# Fitting a nanobody to a winged helix domain

How do you cover a surface that is both greasy and charged? This site, on a winged helix-turn-helix domain-containing protein from Legionella, mixes tyrosines, a proline and a leucine with acidic side chains and an arginine. A binder has to pack against the former without stranding the latter away from water.

Target: MKKKNSPDSLGNPPKNSQGYSNLKPNQRARILKAFKINPRLSTFTLRKMGIVSPAPRIGELREFHEIDTEWTDEADENGVMHHIALYVYYGKKSDLEGN

Starting nanobody: EVQLLESGGGLVQPGGSLRLSCAASGRTSGLRSMAWFRQAPGKERELVSEITRIGAIAYADSVKGRFTISRDNSKNTLYLQMNSLKPEDTAVYYCNAREFIGGILVEYWGQGTLVTVSS

In silico complex, binder last:
């Protein structure tokens, strides 16, 4: 390799040096608010909301929330069909015990 | 075990209305959602509408504004009010319920009720 470069030193700045364009707690809160209105949100829908990396945010939310993944076909803005994740929200895990 | 029993299907003219009911019985306290699906001849089953245990509702785009899902928690009964019916709404409508047992999604299905929209 032409000199292996550390992602943090040359091309991939650390998150804290980039400021907060990736405000993860804010993104997770927006996802949860959206799920309370529509329990089924696709990858495309989440990206339209400004969630640039939906899968990692959903993975973080799964620690305390019951979220299932289904697959769906959706057209992009050019009419091209994609097979993408559809996330289905069922509520907080803490509310599932004994209820 | 959850048992689901649909009713309310029938023959209706275009522009007409029907109300479907689904009575749930058995161990219903663990249910995470209830939903209506439909399957037209020669097509795959598709979600029509879903309501989760926290009250969030989803609709298929093709039925938004015409169909309304609701639930009577005191009777464990799910309803689908279908207005402005079109021939393309003709299908067998199935009640669905979901829960998680041991972290695994478990689904329950009714036998279905036929809705025919035809002049």
């Amino acid at each position: 390799m032409k000199k292996k470069n550390s992602p943090d030193s040359l091309g991939n700045p650390p998150k804290n040096s980039q400021g907060y364009s990736n405000l993860k707690p804010n993104q997770r809160a927006r996802i949860l608010k959206a799920f309370k209105i529509n329990p089924r949100l696709s990858t495309f829908t989440l990206r339209k909301m400004g969630i640039v990396s939906p899968a990692p945010r959903i993975g973080e939310l799964r620690e305390f929330h019951e979220i299932d993944t289904e697959w769906t076909d959706e057209a992009d803005e050019n009419g091209v069909m994609h097979h993408i994740a559809l996330y289905v929200y069922y509520g907080k895990k803490s509310d599932l015990e004994g209820n | 075990e959850v048992q689901l029993l649909e009713s309310g299907g029938g023959l209706v003219q275009p522009g007409g209305s029907l109300r479907l009911s689904c009575a749930a019985s058995g161990r219903t306290s663990g249910l995470r959602s209830m939903a209506w699906f439909r399957q037209a001849p020669g097509k795959e089953r598709e979600l029509v509408s879903e309501i989760t245990r926290i009250g969030a509702i989803a609709y298929a785009d093709s039925v938004k504004g015409r169909f309304t899902i609701s639930r009577d928690n005191s009777k464990n009964t799910l309803y689908l009010q279908m207005n402005s019916l079109k021939p393309e709404d003709t299908a067998v409508y199935y009640c669905n319920a979901r829960e998680f047992i041991g972290g695994i999604l478990v689904e329950y299905w009714g036998q279905g009720t036929l809705v025919t929209v035809s002049s």

Numbering runs sequentially along each chain, rather than by an antibody scheme. All structures and effects here come from computation, not from experiment.

## Step 1: I54R

Q: Is I54R neutral for binding?

A: No, it is predicted to be very detrimental. In the starting design, CDR2's Ile54 rests against target Tyr89. Arginine yields no reliable pose, perhaps because a flexible, charged chain replaces that hydrophobic contact poorly.

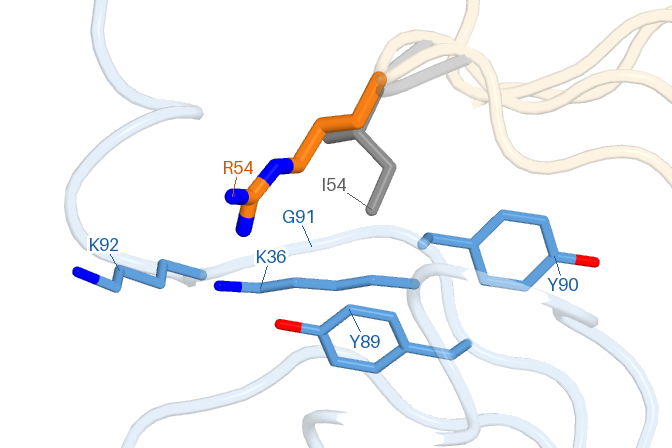
I54R overlaid on the earlier pose near target Tyr89, with the old side chain gray, the new one orange and target residues blue. Each close-up shows one of several predicted models, with close polar atoms joined by dashes; only those that persist from model to model count as bonds in the text.

## Step 2: S29H, S33D, T52V

Q: Would S29H, S33D and T52V make the binder better?

A: Probably not; it looks far worse. In CDR1, Ser29 grazes target Asn99 and Ser33 meets Tyr90, while CDR2's Thr52 lies on Pro39. The variant's placement is uncertain, and no single substitution can be blamed.

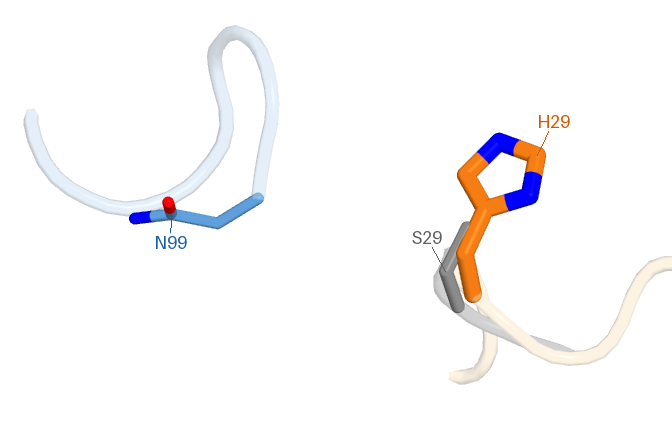
S29H overlaid on the earlier pose, beside target Asn99.

## Step 3: G30Y, A58N, F100V

Q: What do G30Y, A58N and F100V do to binding?

A: Together they severely impair predicted binding. CDR1's Gly30 has no steady contact, but CDR2's Ala58 touches target Pro39 and Arg40, and CDR3's Phe100 spans Glu66, Asp68 and Tyr90. No convincing complex emerges to separate their effects.

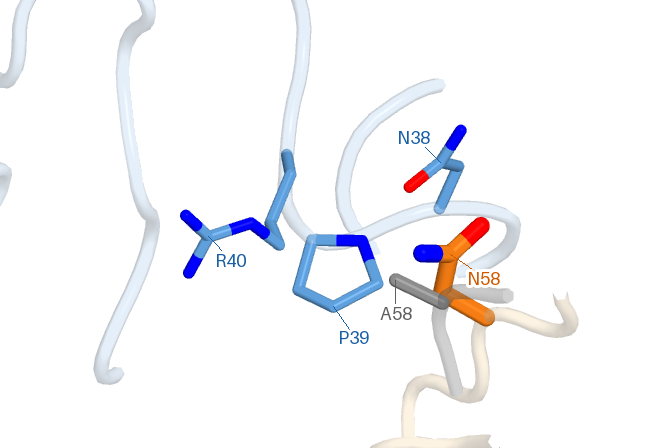
A58N with target Asn38, Pro39 and Arg40.

## Step 4: F100M

Q: Could you say whether F100M is favourable?

A: It is predicted to be strongly unfavourable here. Methionine stays hydrophobic but lacks the flat ring that lies against target Glu66, Asp68 and Tyr90. The model cannot place this variant with confidence.

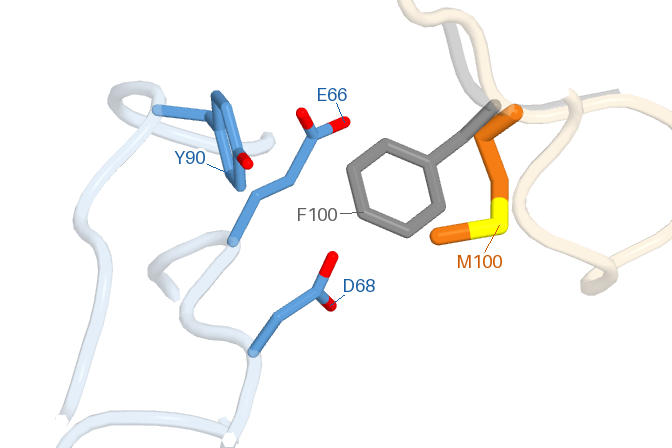
F100M with target Glu66, Asp68 and Tyr90.

## Step 5: R53V

Q: How does R53V compare with the starting design?

A: It probably outperforms it, and becomes the current lead. CDR2's Arg53 leans on target Leu96, whereas valine only brushes Leu96 and Tyr90. Binder Ser33 also loosens from Tyr90, and Phe100 from Glu66. The contacts don't explain the gain, though shedding a charge beside leucine may help.

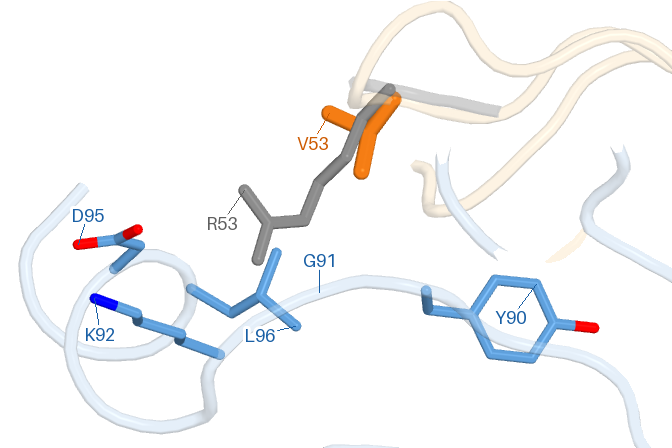
R53V with target Tyr90 and Leu96.

## Step 6: E50Q

Q: Is E50Q expected to increase affinity?

A: Yes, an increase is expected, and it joins the lead. CDR2's Glu50 forms a salt bridge with target Arg40, which glutamine turns into a hydrogen bond. A neutral amide may be cheaper to bury while still giving the arginine a partner.

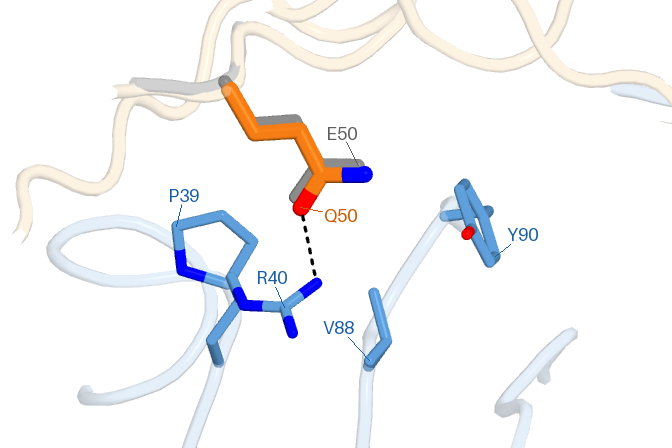
E50Q with target Arg40 and Tyr90.

## Step 7: S33R, V53I, F100Y

Q: Are S33R, V53I and F100Y neutral together?

A: No, the prediction is much worse. All enlarge binder side chains that touch target Tyr90, lightly in the case of Ser33 and Val53. Crowding is plausible, but there is no trustworthy pose to confirm it.

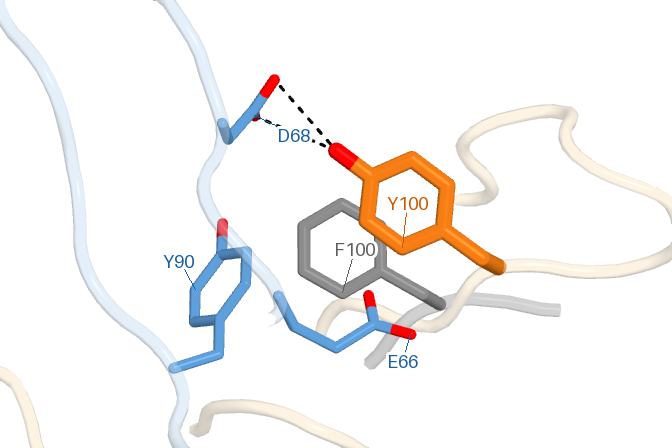
F100Y with target Glu66, Asp68 and Tyr90.

## Step 8: I54R

Q: Would I54R improve the current lead?

A: Probably not; it looks worse. Isoleucine sits against target Tyr89 and Gly91, while arginine merely skims Tyr90, Gly91 and Asp95. As in step 1, lost hydrophobic packing is a likely cost.

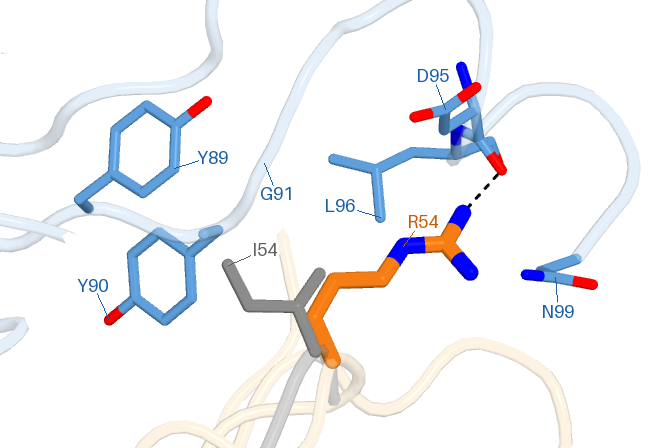
I54R with target Tyr89, Tyr90, Gly91 and Asp95.

## Step 9: S29P, T52V, F100M

Q: What do S29P, T52V and F100M do to binding?

A: They enhance predicted binding, and all enter the lead. Binder Pro29 grazes target Glu97 instead of Asn99. Val52, with a methyl replacing threonine's hydroxyl, keeps Pro39 and adds Tyr90. Met100 retains only Glu66, while CDR3's Leu105 gains Tyr90.

Nonpolar repacking around that tyrosine may explain the gain, but the credit is shared. F100M fares badly alone in step 4, so context appears to matter.

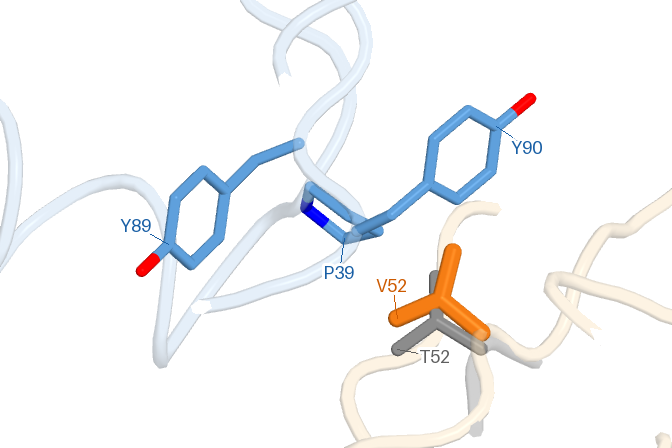
T52V with target Pro39, Tyr89 and Tyr90.

## Step 10: S33W, V52L, L105N

Q: Are S33W, V52L and L105N favourable?

A: No, they are modelled as highly unfavourable, with no dependable pose. All three binder positions border target Tyr90. Tryptophan and leucine add bulk and asparagine replaces a hydrophobic contact, so any could contribute.

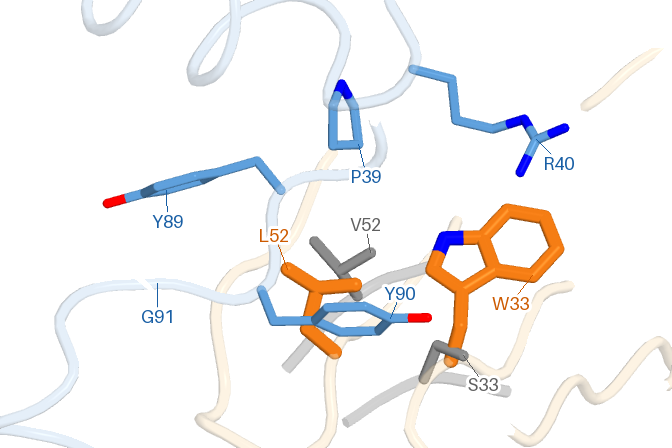
V52L and S33W with target Pro39, Tyr89 and Tyr90.

## Step 11: A58K

Q: How does A58K measure up against the current lead?

A: It probably underperforms. Lysine keeps alanine's contacts with target Pro39 and Arg40, and binder Met100 picks up Asn99. A longer, positively charged side chain may be awkward so close to Arg40.

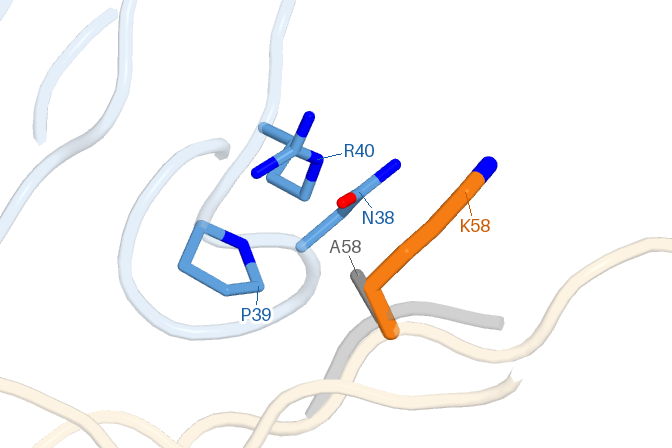
A58K with target Asn38, Pro39 and Arg40.

## Step 12: Q50R

Q: Is Q50R expected to raise affinity?

A: No; a large decrease is expected, and the binding mode becomes uncertain. Glutamine hydrogen-bonds to target Arg40, whereas arginine would presumably confront it with extra bulk and a like charge.

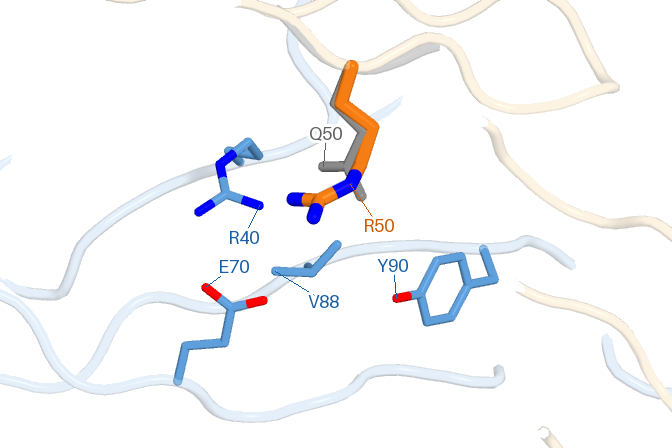
Q50R overlaid on the earlier pose, near target Arg40 and Glu70.

## Step 13: I54V

Q: Is I54V a neutral change?

A: Yes, it is predicted to be about neutral, so the lead keeps isoleucine. The contact shifts from target Tyr89 to Tyr90. Either branched hydrophobic side chain seems to serve.

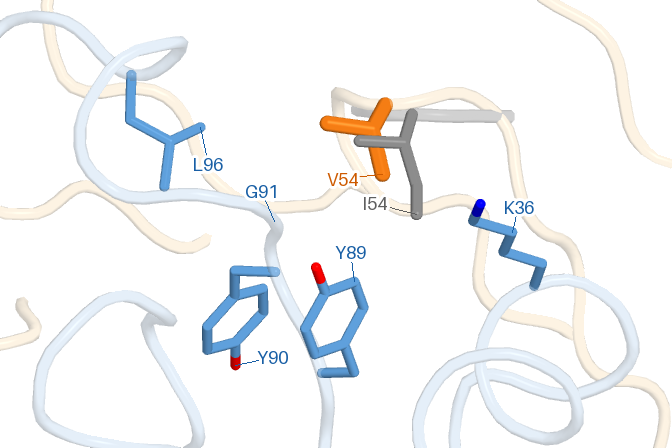
I54V with target Tyr89 and Tyr90.

## Step 14: R32F

Q: Would R32F make the binder better?

A: Probably not; it looks far worse. CDR1's Arg32 forms a salt bridge with target Glu66 and hydrogen-bonds to Asn99 and the Glu97 backbone. Phenylalanine preserves the packing against Glu66, Tyr90 and Leu96, and binder Ser33 gains Tyr90. The missing polar bonds are the likely cost.

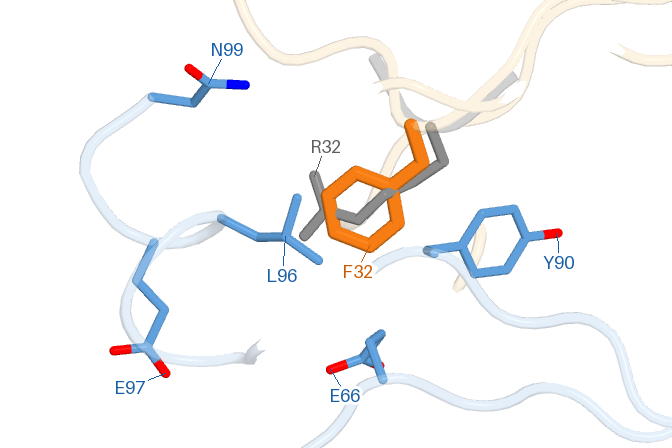
R32F with target Glu66, Tyr90, Leu96, Glu97 and Asn99.

## Step 15: I101R

Q: What does I101R do to binding?

A: It leaves predicted binding essentially unchanged and is not kept. Both side chains at this CDR3 position only graze target Gly98, suggesting that their chemistry matters little.

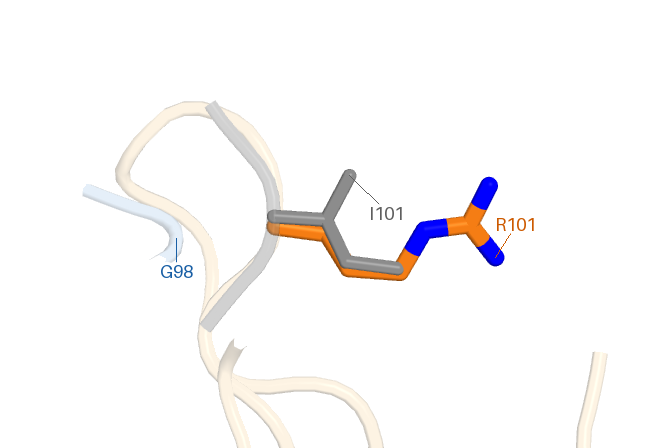
I101R beside target Gly98.

## Step 16: V52M

Q: Is V52M a favourable change?

A: It looks neither favourable nor harmful, so valine stays. Methionine covers the same target residues, Pro39 and Tyr90. Binder Ile54 gains Tyr90 and Gly91, without a clear predicted benefit.

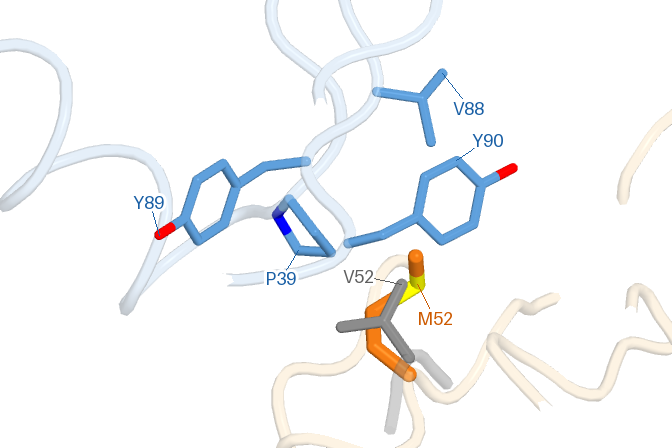
V52M with target Pro39 and Tyr90.

## Step 17: R32K

Q: How does R32K fare against the current lead?

A: It probably falls far short. Lysine still lies against target Tyr90 and Leu96 and hydrogen-bonds to the Leu96 backbone, while binder Ser33 gains Tyr90. But the bonds to Glu66, Glu97 and Asn99 disappear. Charge alone seems unable to replace arginine's reach and branched hydrogen-bonding group.

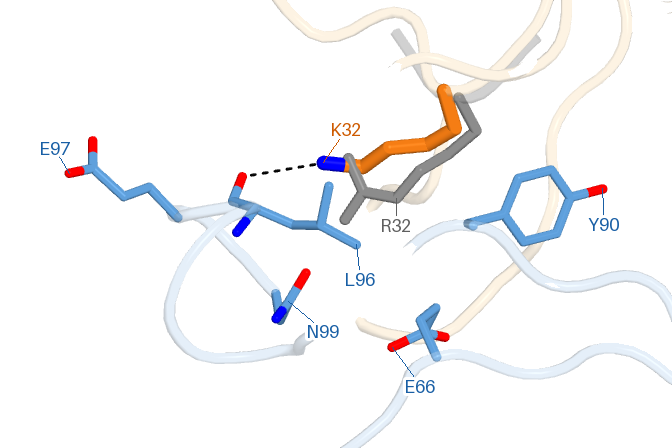
R32K with target Glu66, Leu96, Glu97 and Asn99.

## Step 18: L105F

Q: Is L105F expected to strengthen binding?

A: No; weaker binding is expected. Phenylalanine keeps leucine's contact with target Tyr90 and adds Asp68. The ring may shield that carboxylate from water without offering it a hydrogen bond.

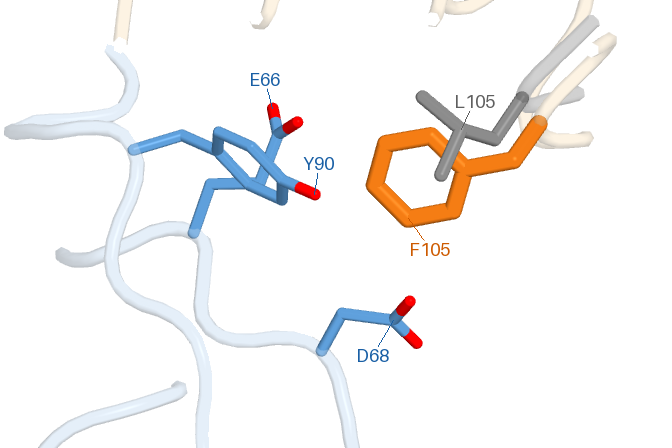
L105F with target Asp68 and Tyr90.

## Step 19: A58E

Q: Is A58E neutral for binding?

A: No, it is predicted to be very detrimental. Glutamate keeps target Pro39 and Arg40, adds Asn38 and even forms a salt bridge with Arg40. Those contacts don't explain the loss. Since lysine also does worse, limited room or the cost of burying charge may be responsible.

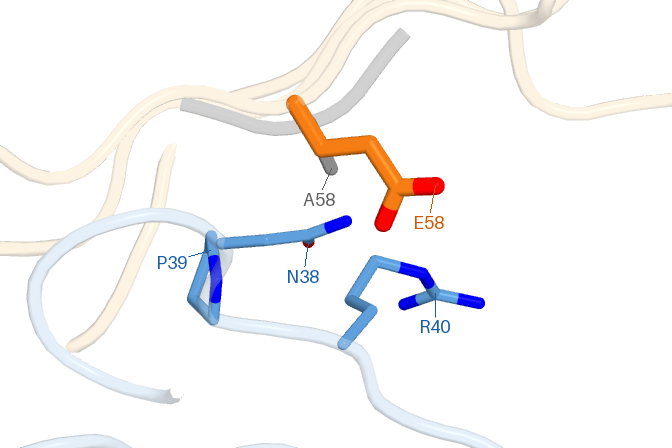
A58E with target Asn38, Pro39 and Arg40.

## What this target wants

The best design is the lead from step 9, carrying S29P, E50Q, T52V, R53V and F100M. It is predicted to be far better than the start, with a confidently modelled interface.

Final nanobody: EVQLLESGGGLVQPGGSLRLSCAASGRTPGLRSMAWFRQAPGKERELVSQIVVIGAIAYADSVKGRFTISRDNSKNTLYLQMNSLKPEDTAVYYCNAREMIGGILVEYWGQGTLVTVSS

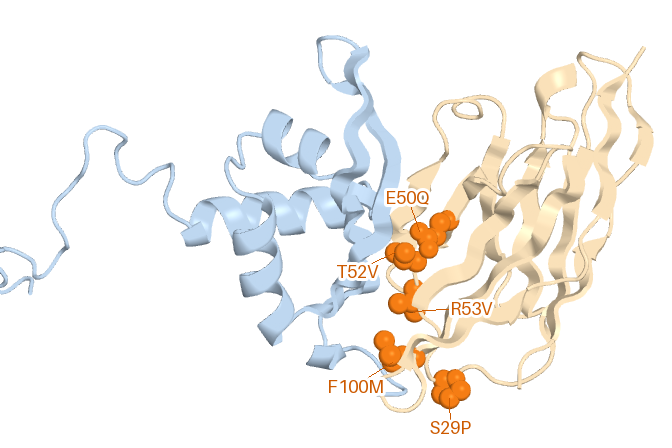
The final complex, with the target pale blue, the binder pale orange and the substituted side chains as orange spheres.

The predictions favor arginine at binder position 32, bonding to target Glu66, Glu97 and Asn99. Binder Arg98 also pairs with target Glu70 and hydrogen-bonds to Tyr90, though it is never varied.

Over target Pro39, Tyr89 and Tyr90, they favor moderately sized hydrophobic binder residues: valine or methionine at 52, isoleucine or valine at 54, and leucine at 105. Valine beats arginine at 53, while Pro29 and Met100 are supported only in combination with Val52.

Facing target Arg40, the preference is for neutral glutamine at binder position 50 and small alanine at 58, alongside the untested framework Leu47. The predictions argue against charge at 50, 54 or 58, phenylalanine at 105, and giving up Arg32, even for lysine.